Q: The target is the type III restriction endonuclease subunit R from Bacteria, and the binder is a nanobody.

Target sequence: MDSWLKSAPQRYYAIEYAWKKGEHPKRGEFSPDFFIKKGDMIYVVEIKDDSEIADPSPENLKKFEYAQAHFARLNQWLRNTGLPTQYQHNWLSPKSYNPFFQMLREDKARGFRSELDVVLQPVAVSTHGDERASK

Starting nanobody sequence: QVQLQESGGGLVQPGGSLRLSCAASGSISDGDPVGWYRQAPGKQREPVAISPVPFITDYAEPVKGRFTISRDNAQNKVYLQMNSLKPEDTAVYYCWLLDFLDLEASWGQGTQVTVSS

Backbone model:
Amino acid sequence: MDSWLKSAPQRYYAIEYAWKKGEHPKRGEFSPDFFIKKGDMIYVVEIKDDSEIADPSPENLKKFEYAQAHFARLNQWLRNTGLPTQYQHNWLSPKSYNPFFQMLREDKARGFRSELDVVLQPVAVSTHGDERASK
Amino acid sequence: QVQLQESGGGLVQPGGSLRLSCAASGSISDGDPVGWYRQAPGKQREPVAISPVPFITDYAEPVKGRFTISRDNAQNKVYLQMNSLKPEDTAVYYCWLLDFLDLEASWGQGTQVTVSS
């Protein structure tokens, strides 16, 4: 783990998202809890409770959706720059801390999916497979 | 659209240092990636440094350990501290900023850095 930044209580990075509560558009800001640099990767980490695995909130489903789309577009732009820097967006709950940070220390966290990353994905038939994301 | 203006280039001897500045005409958000590219004569532009968020940085291998990117969002500025300069660092240096909301990039006009004895 080359370096890390905790964004609370001061927000150093905010991703705006939009969602609807009924017919009312809502705008919010999402600040990841950690930015962790390891090699060419910047891991953007949000911390949530294990209860979100069983019953994700509608707002968190939208936050996740917007964050995933945002980092996908950002990564595409960054590939065009020629620098190898890429973002990986992960939501972690306590069940995933040890597996994630062990893989991060070994520089093997690329492609890591927590149980929360899997359940928040909008499409259940994703190629990300639940067995690889958690233990 | 944010406009960017570089300054601080010039002629310097090998082993010397320069500090480039990039002034933005509007606000730089903490989430806006900022960076530097350079273009040497007869070459394509190549990356130099990126700061995707405050306090996190990455560098191209030829400049790692010698160059430092930093940002001052309160003053709407981006910096590149260049130490231990070599003749192969001779290039026009461009700053850039990516608006993280709409993913539109802004580019500066460039500042010439010449490293020669």
């Amino acid at each position: 783990m080359d370096s890390w930044l905790k964004s609370a209580p001061q927000r150093y990075y905010a991703i705006e998202y939009a969602w609807k509560k009924g017919e009312h558009p809502k705008r919010g800001e999402f600040s990841p809890d950690f930015f962790i640099k390891k090699g060419d990767m910047i891991y953007v980490v949000e911390i949530k409770d294990d209860s979100e695995i069983a019953d994700p909130s509608p707002e968190n489903l939208k936050k996740f959706e917007y964050a995933q789309a945002h980092f996908a577009r950002l990564n595409q732009w960054l590939r065009n720059t020629g620098l190898p820097t890429q973002y990986q967006h992960n939501w972690l709950s306590p069940k995933s801390y040890n597996p994630f940070f062990q893989m991060l220390r070994e520089d093997k966290a690329r492609g890591f999916r927590s149980e929360l990353d899997v359940v928040l994905q909008p499409v259940a038939v994703s190629t990300h497979g639940d067995e690889r994301a958690s233990k | 659209q944010v406009q960017l203006q570089e300054s601080g280039g010039g002629l310097v001897q090998p082993g010397g240092s320069l500090r480039l500045s990039c002034a933005a005409s509007g606000s730089i958000s903490d989430g806006d990636p900022v960076g530097w590219y350079r273009q040497a004569p007869g070459k394509q532009r190549e990356p130099v440094a990126i700061s995707p968020v405050p306090f996190i940085t990455d560098y191209a291998e030829p400049v790692k350990g010698r160059f430092t990117i930093s940002r001052d969002n309160a003053q709407n500025k981006v910096y590149l501290q260049m130490n231990s300069l070599k003749p192969e660092d001779t290039a026009v240096y461009y700053c850039w900023l990516l608006d993280f909301l709409d993913l539109e990039a802004s580019w500066g006009q460039g500042t010439q850095v010449t490293v020669s004895s």

Every structure here, and every gain, loss or neutral result, is a computed estimate, not a measurement. Counting residues sequentially along each chain, the first mutant combines two edits: Asp30→Gly in CDR1 and Phe100→Asp in CDR3. What happens?

A: Together the edits are predicted to be neutral, so the parent sequence stays as it is. Asp30 lies against the target's Tyr12, and Gly30, with no side chain to offer, only grazes it. Phe100 covers the target's Ala14, Ile15 and His70, while Asp100 shifts to the target's Tyr13. The hydrogen bond from residue 100 to His70 survives, perhaps because it comes from the binder's backbone, which the edit leaves in place. That may soften the loss of the ring.

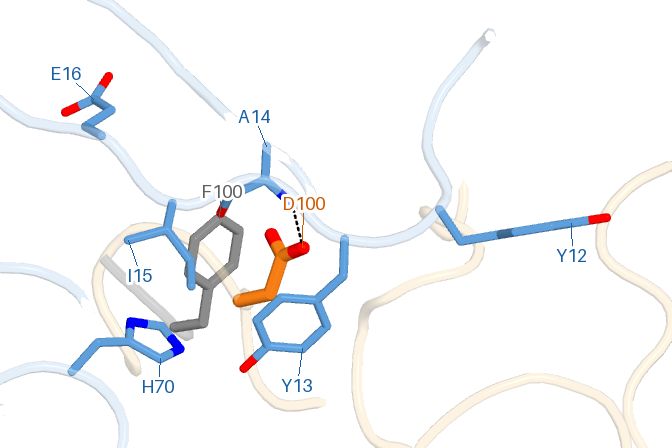
Close-up of Phe100→Asp, with the old side chain in gray, the new one in orange and the target's residues, including Tyr13, Ala14, Ile15 and His70, in blue. The close-ups each come from a single predicted structure, whose polar contacts are dashed; the text counts only contacts that most of the models share.

Q: Next, on the same parent, Leu101→Phe in CDR3. Does a larger, aromatic side chain suit that spot?

A: This edit is predicted to be helpful, and the mutant becomes the new parent sequence. Leu101 rests on the target's Glu16, a charged partner for a greasy side chain. Phe101 lies against the target's Arg27 instead, and the neighbouring Phe100 gains contact with Phe71 on a target helix. Asp58 in CDR2 gives up its packing against the target's Lys37. The likely benefit is the extra hydrophobic, aromatic surface that phenylalanine brings.

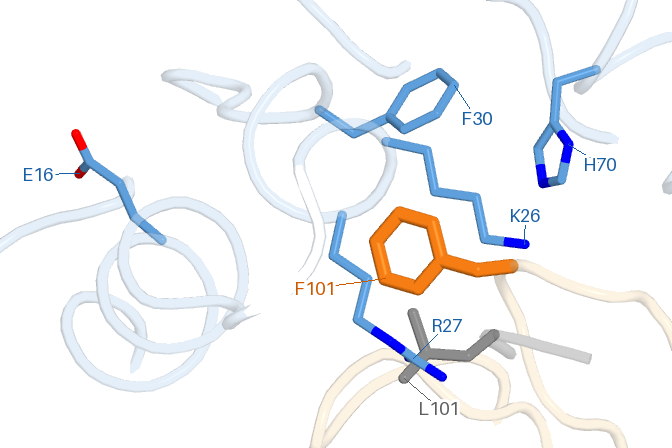
Close-up of Leu101→Phe, with the target's Glu16, Lys26, Arg27, Phe30 and His70 drawn.

Q: With Phe101 in place, the next edit is Asp58→Trp in CDR2. What does trading a small acid for the largest side chain do?

A: It is predicted to be strongly harmful, and the parent sequence is kept. Asp58 has a mixed position: it hydrogen-bonds with the target's Thr85 but sits near Asp40, which carries the same negative charge. Tryptophan would remove that repulsion, yet the model no longer places the complex with any confidence. Its bulk may be too much here, though without a reliable pose that remains a guess.

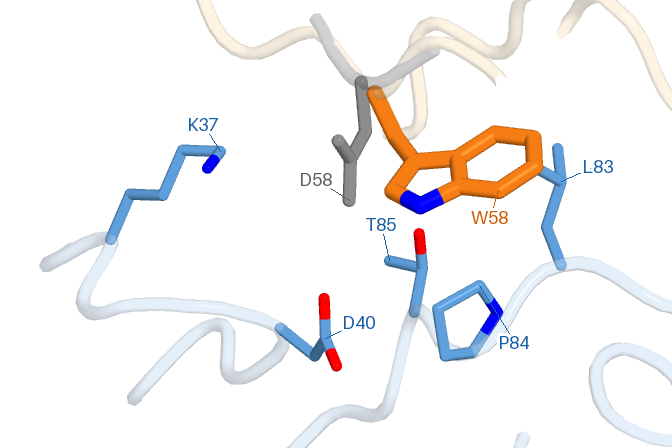
Close-up of Asp58→Trp, laid onto the earlier design's pose, with the target's Lys37, Asp40, Leu83, Pro84 and Thr85 drawn.

Q: One position earlier in CDR2, the edit is Thr57→Arg. Does a long, positive side chain find a partner?

A: No partner appears, and the edit is predicted to be harmful, so the parent sequence does not change. Thr57 only brushes the target's Lys37, and Arg57 does no more than that. Since lysine and arginine are both positively charged, repulsion is a plausible reason for the drop.

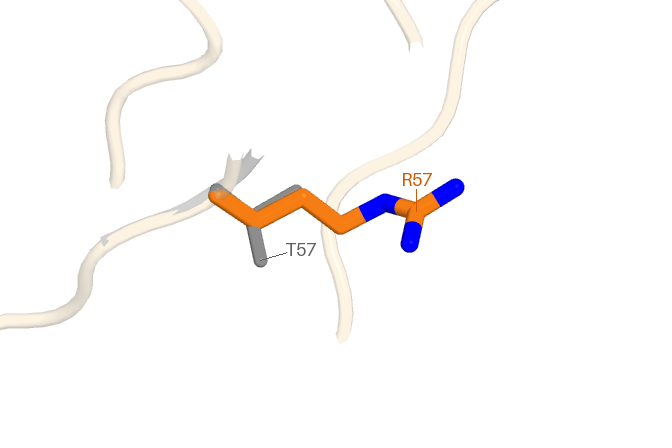
Close-up of Thr57→Arg, with the old binder laid onto the new pose and no target residue near enough to be drawn.

Q: Now a pair: Phe55→Ser in CDR2 with Asp102→Phe in CDR3. One removes a ring and the other adds one. How do they fare?

A: As a pair they are predicted to be harmful, and the parent sequence stands. The contacts do not say why. Neither Phe55 nor Asp102 holds a steady contact with the target in the parent, and neither replacement gains one. Nor can the two edits be told apart, since they were made together.

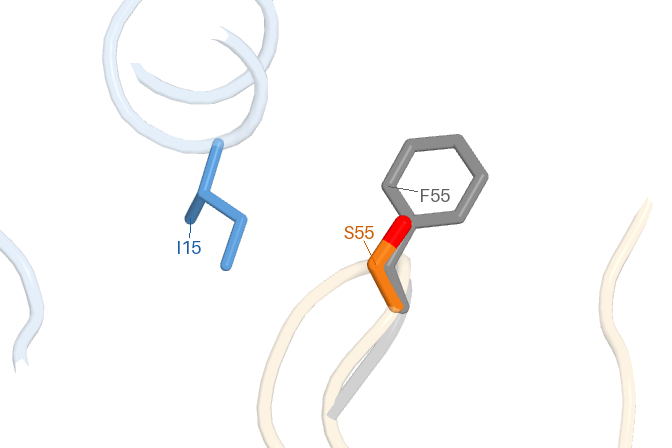
Close-up of Phe55→Ser, with the old binder laid onto the new pose and the target's Ile15 drawn.

Q: In CDR1, the next edit is Pro33→Asp. Pro33 is at the edge of the contact, so is there room for a charge?

A: Apparently not: the edit is predicted to be strongly harmful, and the parent sequence is retained. Pro33 lightly touches the target's Leu74, on a helix, and Tyr87, on a strand. With Asp33 the model finds no pose it trusts. A likely reason is that a negative charge is poorly matched to such a largely hydrophobic neighbourhood.

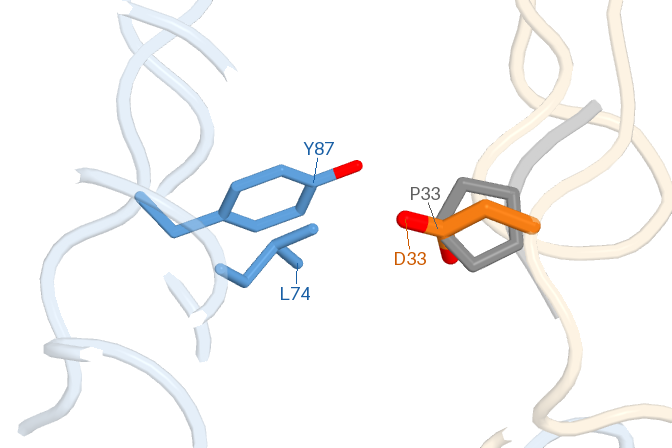
Close-up of Pro33→Asp, with the target's Leu74 and Tyr87 drawn.

Q: Back to position 57, this time with Thr57→Ala. What does shrinking the side chain do?

A: This one is predicted to be helpful, and Ala57 joins Phe101 in the parent sequence. The slight touch between Thr57 and the target's Lys37 disappears, and the binder settles into a somewhat different pose. Pro52 gains contact with the target's Thr85, while Ile56 loses Ile42. That is a modest exchange, and it does not clearly account for the gain. A small side chain may simply let CDR2 settle more easily.

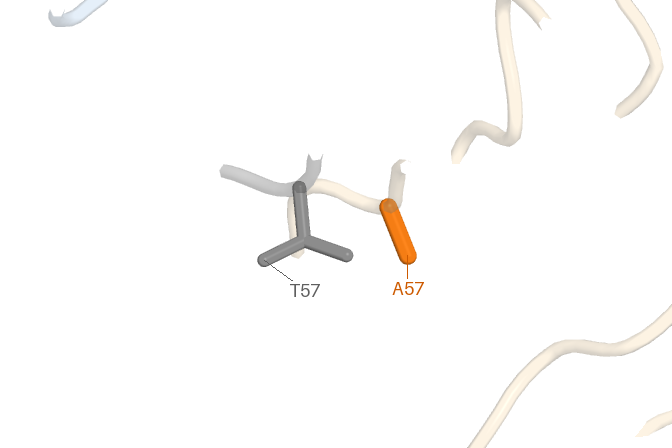
Close-up of Thr57→Ala, with no target residue near enough to be drawn.

Q: On that new parent come two edits at once: Phe55→Tyr in CDR2 and Ala105→Leu in CDR3. Do they build on it?

A: The combination is predicted to be harmful, and the parent sequence goes forward without it. Phe55 just touches the target's Tyr17, and Tyr55 has no steady contact. Ala105 lies against the target's Trp77, and so does Leu105. The pose shifts: Tyr37 gains Thr81 and Phe100 gains His70, but Pro52 loses Thr85. Larger side chains bring no clear benefit here, and the contacts do not show which edit is responsible.

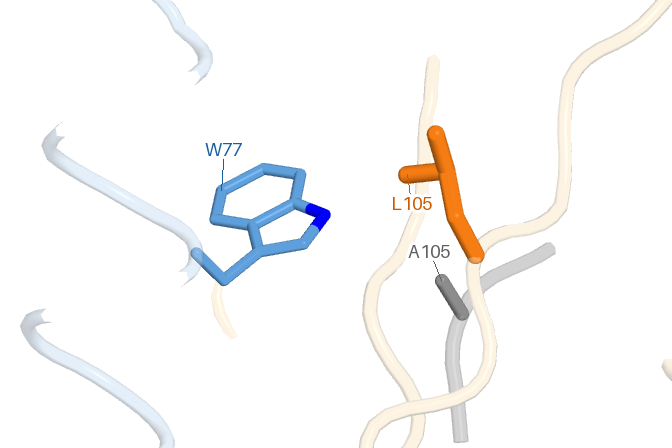
Close-up of Ala105→Leu, with the target's Trp77 drawn.

Q: Leu103→Arg, in CDR3, comes next. Can an arginine work against that part of the target?

A: The edit is predicted to be strongly harmful, and the parent sequence remains. Leu103 nestles against His70, Arg73 and Leu74 on a target helix. Arg103 keeps only Arg73, which has the same positive charge. The pose shifts too, with Pro47 trading Gly82 and Leu83 for Thr81. Charge repulsion, together with the loss of a hydrophobic contact, is the probable cause.

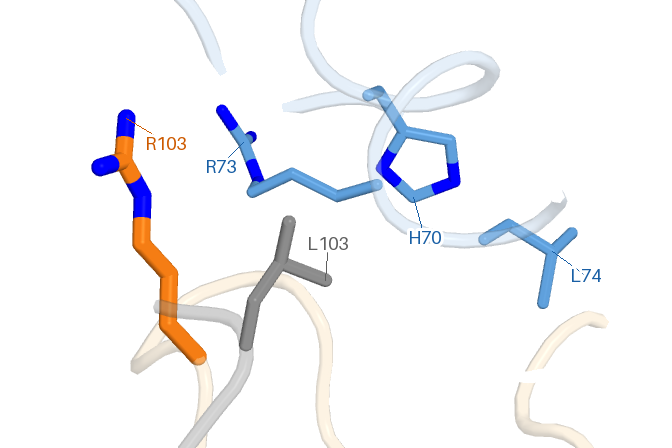
Close-up of Leu103→Arg, with the target's His70, Arg73 and Leu74 drawn.

Q: Leu98→His, also in CDR3, puts a ring opposite the target's Trp77. Is that a fair trade for leucine?

A: It is predicted to be strongly harmful, so the parent sequence is unchanged. Leu98 rests on Trp77, a broad aromatic surface on a target helix. With His98, the complex has no dependable pose. Histidine has a ring but is more polar than leucine, which probably suits this greasy contact less well.

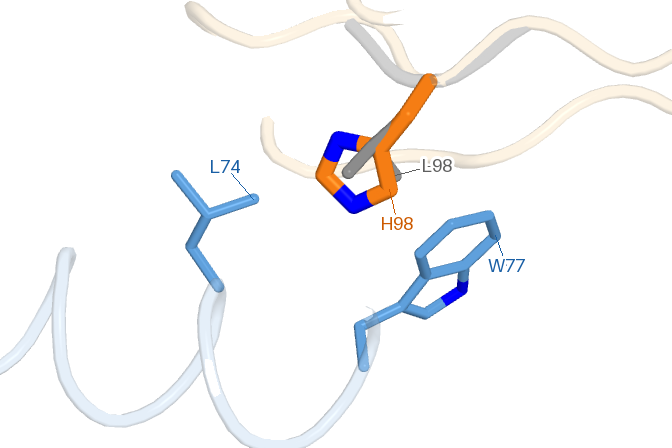
Close-up of Leu98→His, laid onto the earlier design's pose, with the target's Leu74 and Trp77 drawn.

Q: And at the same position, Leu98→Thr?

A: That edit, too, is predicted to be strongly harmful, and the parent sequence holds. Again the contact with Trp77 gives way to a pose the model cannot vouch for. Threonine is smaller than leucine and carries a hydroxyl group. What it shares with histidine is greater polarity, so the two results together suggest that position 98 needs a hydrophobic side chain.

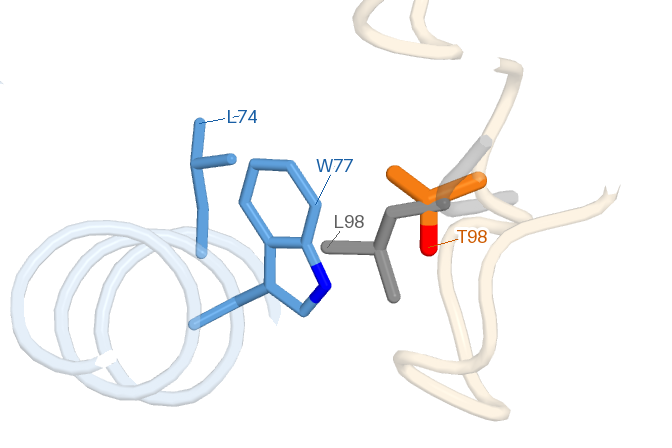
Close-up of Leu98→Thr, with the target's Leu74 and Trp77 drawn.

Q: Two conservative-looking edits follow: Asp58→Glu in CDR2 and Phe100→Leu in CDR3. One keeps the charge and the other stays hydrophobic. Is that enough?

A: It is not; the pair is predicted to be strongly harmful, and the parent sequence is kept. Asp58 forms a salt bridge with the target's Lys37 and a hydrogen bond with Thr85, despite its like-charged neighbour Asp40. Phe100 sits among the target's Phe30, Phe35, Phe71 and Leu74, and its backbone hydrogen-bonds to His70. No confident arrangement survives the two edits. Leucine lacks the ring that could suit those aromatic neighbours, but glutamate may be equally to blame.

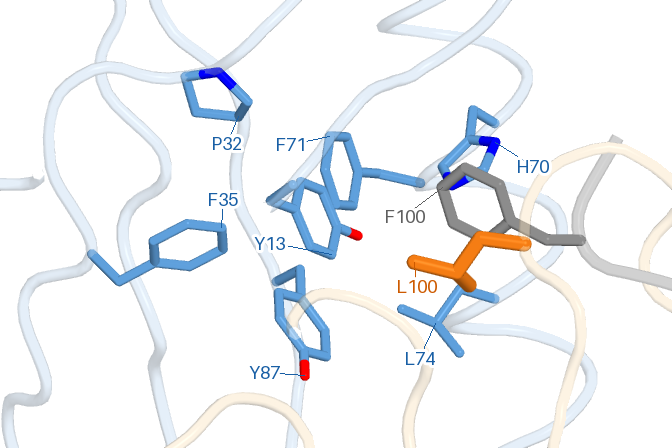
Close-up of Phe100→Leu, with target residues including Phe35, His70, Phe71 and Leu74 drawn.

Q: The next mutant pairs Gly31→Met in CDR1 with Asp58→Phe in CDR2. What becomes of the salt bridge?

A: The salt bridge goes, yet the pair is predicted to be helpful, and this mutant becomes the parent sequence. Gly31 only skims the target's Trp19, whereas Met31 lies against Ile15 and Phe35. Phe58 gives up the polar links to Lys37 and Thr85 but spreads over Lys37, Asp40, Met41, Ile42 and Thr85. The pose also shifts, and Ile56 now reaches Phe35 and Ile42. More hydrophobic contact, without a negative charge beside Asp40, is a reasonable explanation, but the two edits' shares cannot be separated.

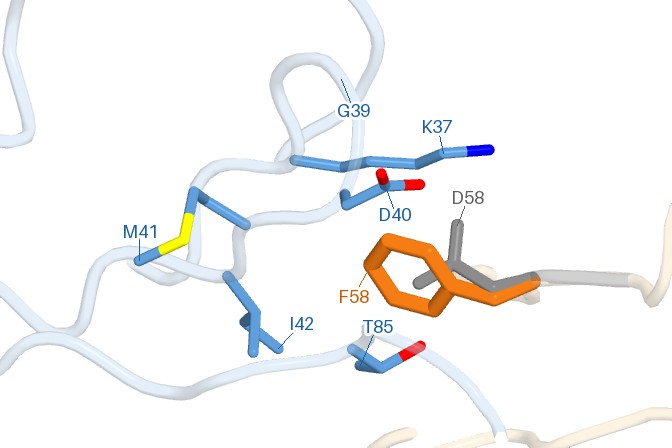
Close-up of Asp58→Phe, with the old binder laid onto the new pose and the target's Lys37, Gly39, Asp40, Met41, Ile42 and Thr85 drawn.

Q: From this parent, Phe55→Tyr and Tyr59→Arg are made together in CDR2. Do they matter?

A: Hardly: the pair is predicted to be neutral, and the parent sequence is not replaced. Phe55 lies against the target's Tyr12, and Tyr55 loses that contact. Tyr59 merely grazes Leu83, and Arg59 has no steady contact. These contacts may contribute little, although one edit could be masking the other.

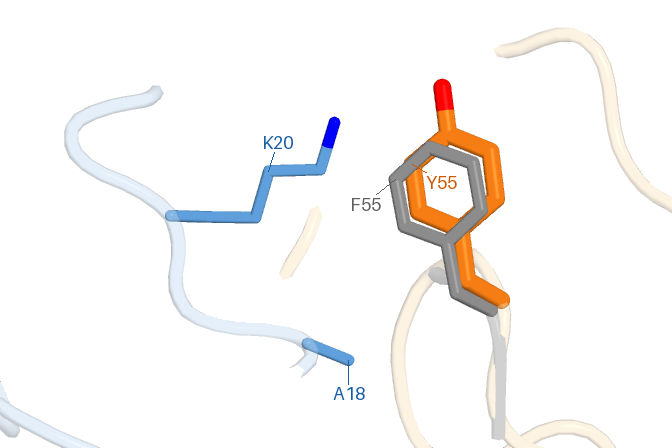
Close-up of Phe55→Tyr, with the old binder laid onto the new pose and the target's Ala18 and Lys20 drawn.

Q: Val53→Met, in CDR2, lengthens a hydrophobic side chain. Does the extra reach pay?

A: The edit is predicted to be harmful, leaving the parent sequence in place. Both Val53 and Met53 rest on the target's Phe35, so the direct contact persists. Around it, Trp96 gains Thr81 and Asp99 gains a salt bridge with Arg27, but Pro52 loses Tyr87 and Ile56 loses Phe35 and Ile42. The longer side chain may disturb its CDR2 neighbours.

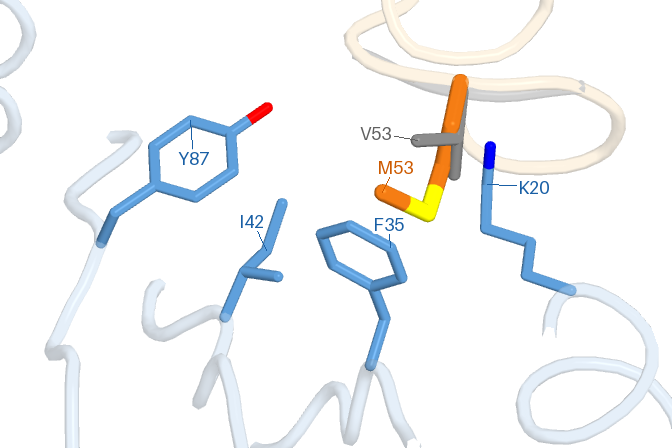
Close-up of Val53→Met, with the old binder laid onto the new pose and the target's Lys20, Phe35, Ile42 and Tyr87 drawn.

Q: One more edit at position 103: Leu103→Lys. Does lysine manage what arginine was asked to do?

A: It does not; the edit is predicted to be strongly harmful, and the parent sequence stays. Leu103 still covers the target's His70, Arg73 and Leu74, and with Lys103 the model loses its confident pose. As with arginine, a positive charge close to Arg73 is the likely problem.

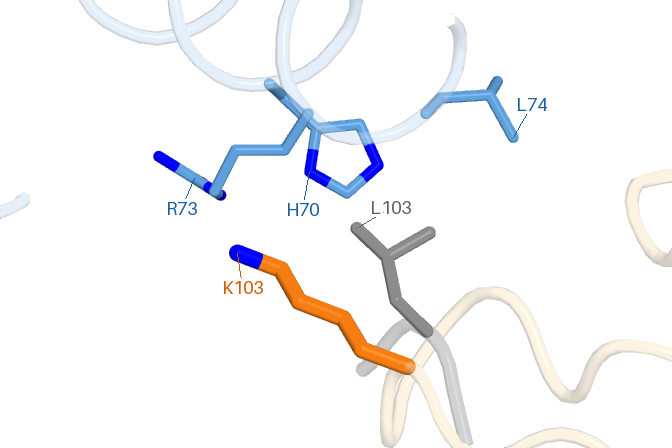
Close-up of Leu103→Lys, laid onto the earlier design's pose, with the target's His70, Arg73 and Leu74 drawn.

Q: Which design finishes as the best?

A: The one carrying Gly31→Met, Thr57→Ala, Asp58→Phe and Leu101→Phe. It is predicted to be far better than the starting nanobody, with moderate confidence in its modelled interface.

Final nanobody sequence: QVQLQESGGGLVQPGGSLRLSCAASGSISDMDPVGWYRQAPGKQREPVAISPVPFIAFYAEPVKGRFTISRDNAQNKVYLQMNSLKPEDTAVYYCWLLDFFDLEASWGQGTQVTVSS

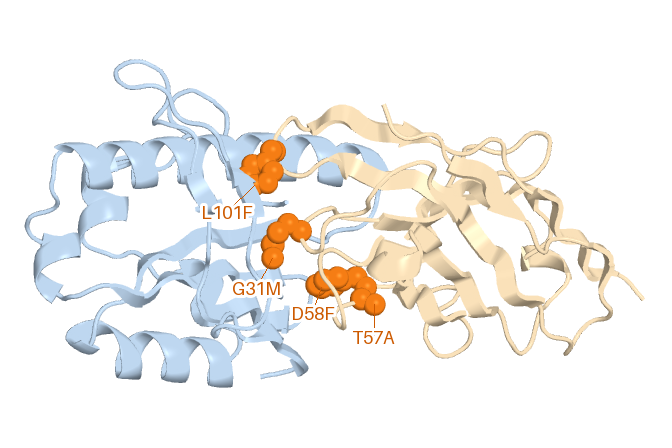
The whole final complex, with the target in pale blue, the binder in pale orange and the side chains that differ from the start shown as orange spheres.

Q: So what does this target want from a binder?

A: The predictions favor a mostly hydrophobic face. In CDR3, position 98 needs a greasy side chain against the target's Trp77; leucine serves, while histidine and threonine do not. Position 103 also favors leucine, and positive charges beside Arg73 should be avoided. Phenylalanine is preferred to leucine at 101. Position 100 is less settled: aspartate was tolerated alongside another edit in the starting design, while leucine failed in a later pair.

In CDR2, position 57 favors a small alanine over threonine or arginine, and valine at 53 does better than methionine. Phenylalanine at 58 works together with Met31, which reaches Ile15 and Phe35, but tryptophan at 58 failed in an earlier parent, so bulk alone is no guide. In CDR1, Pro33 is best left free of negative charge. Changes at 55, 59, 102 and 105 were tested only in pairs, so their separate effects remain open.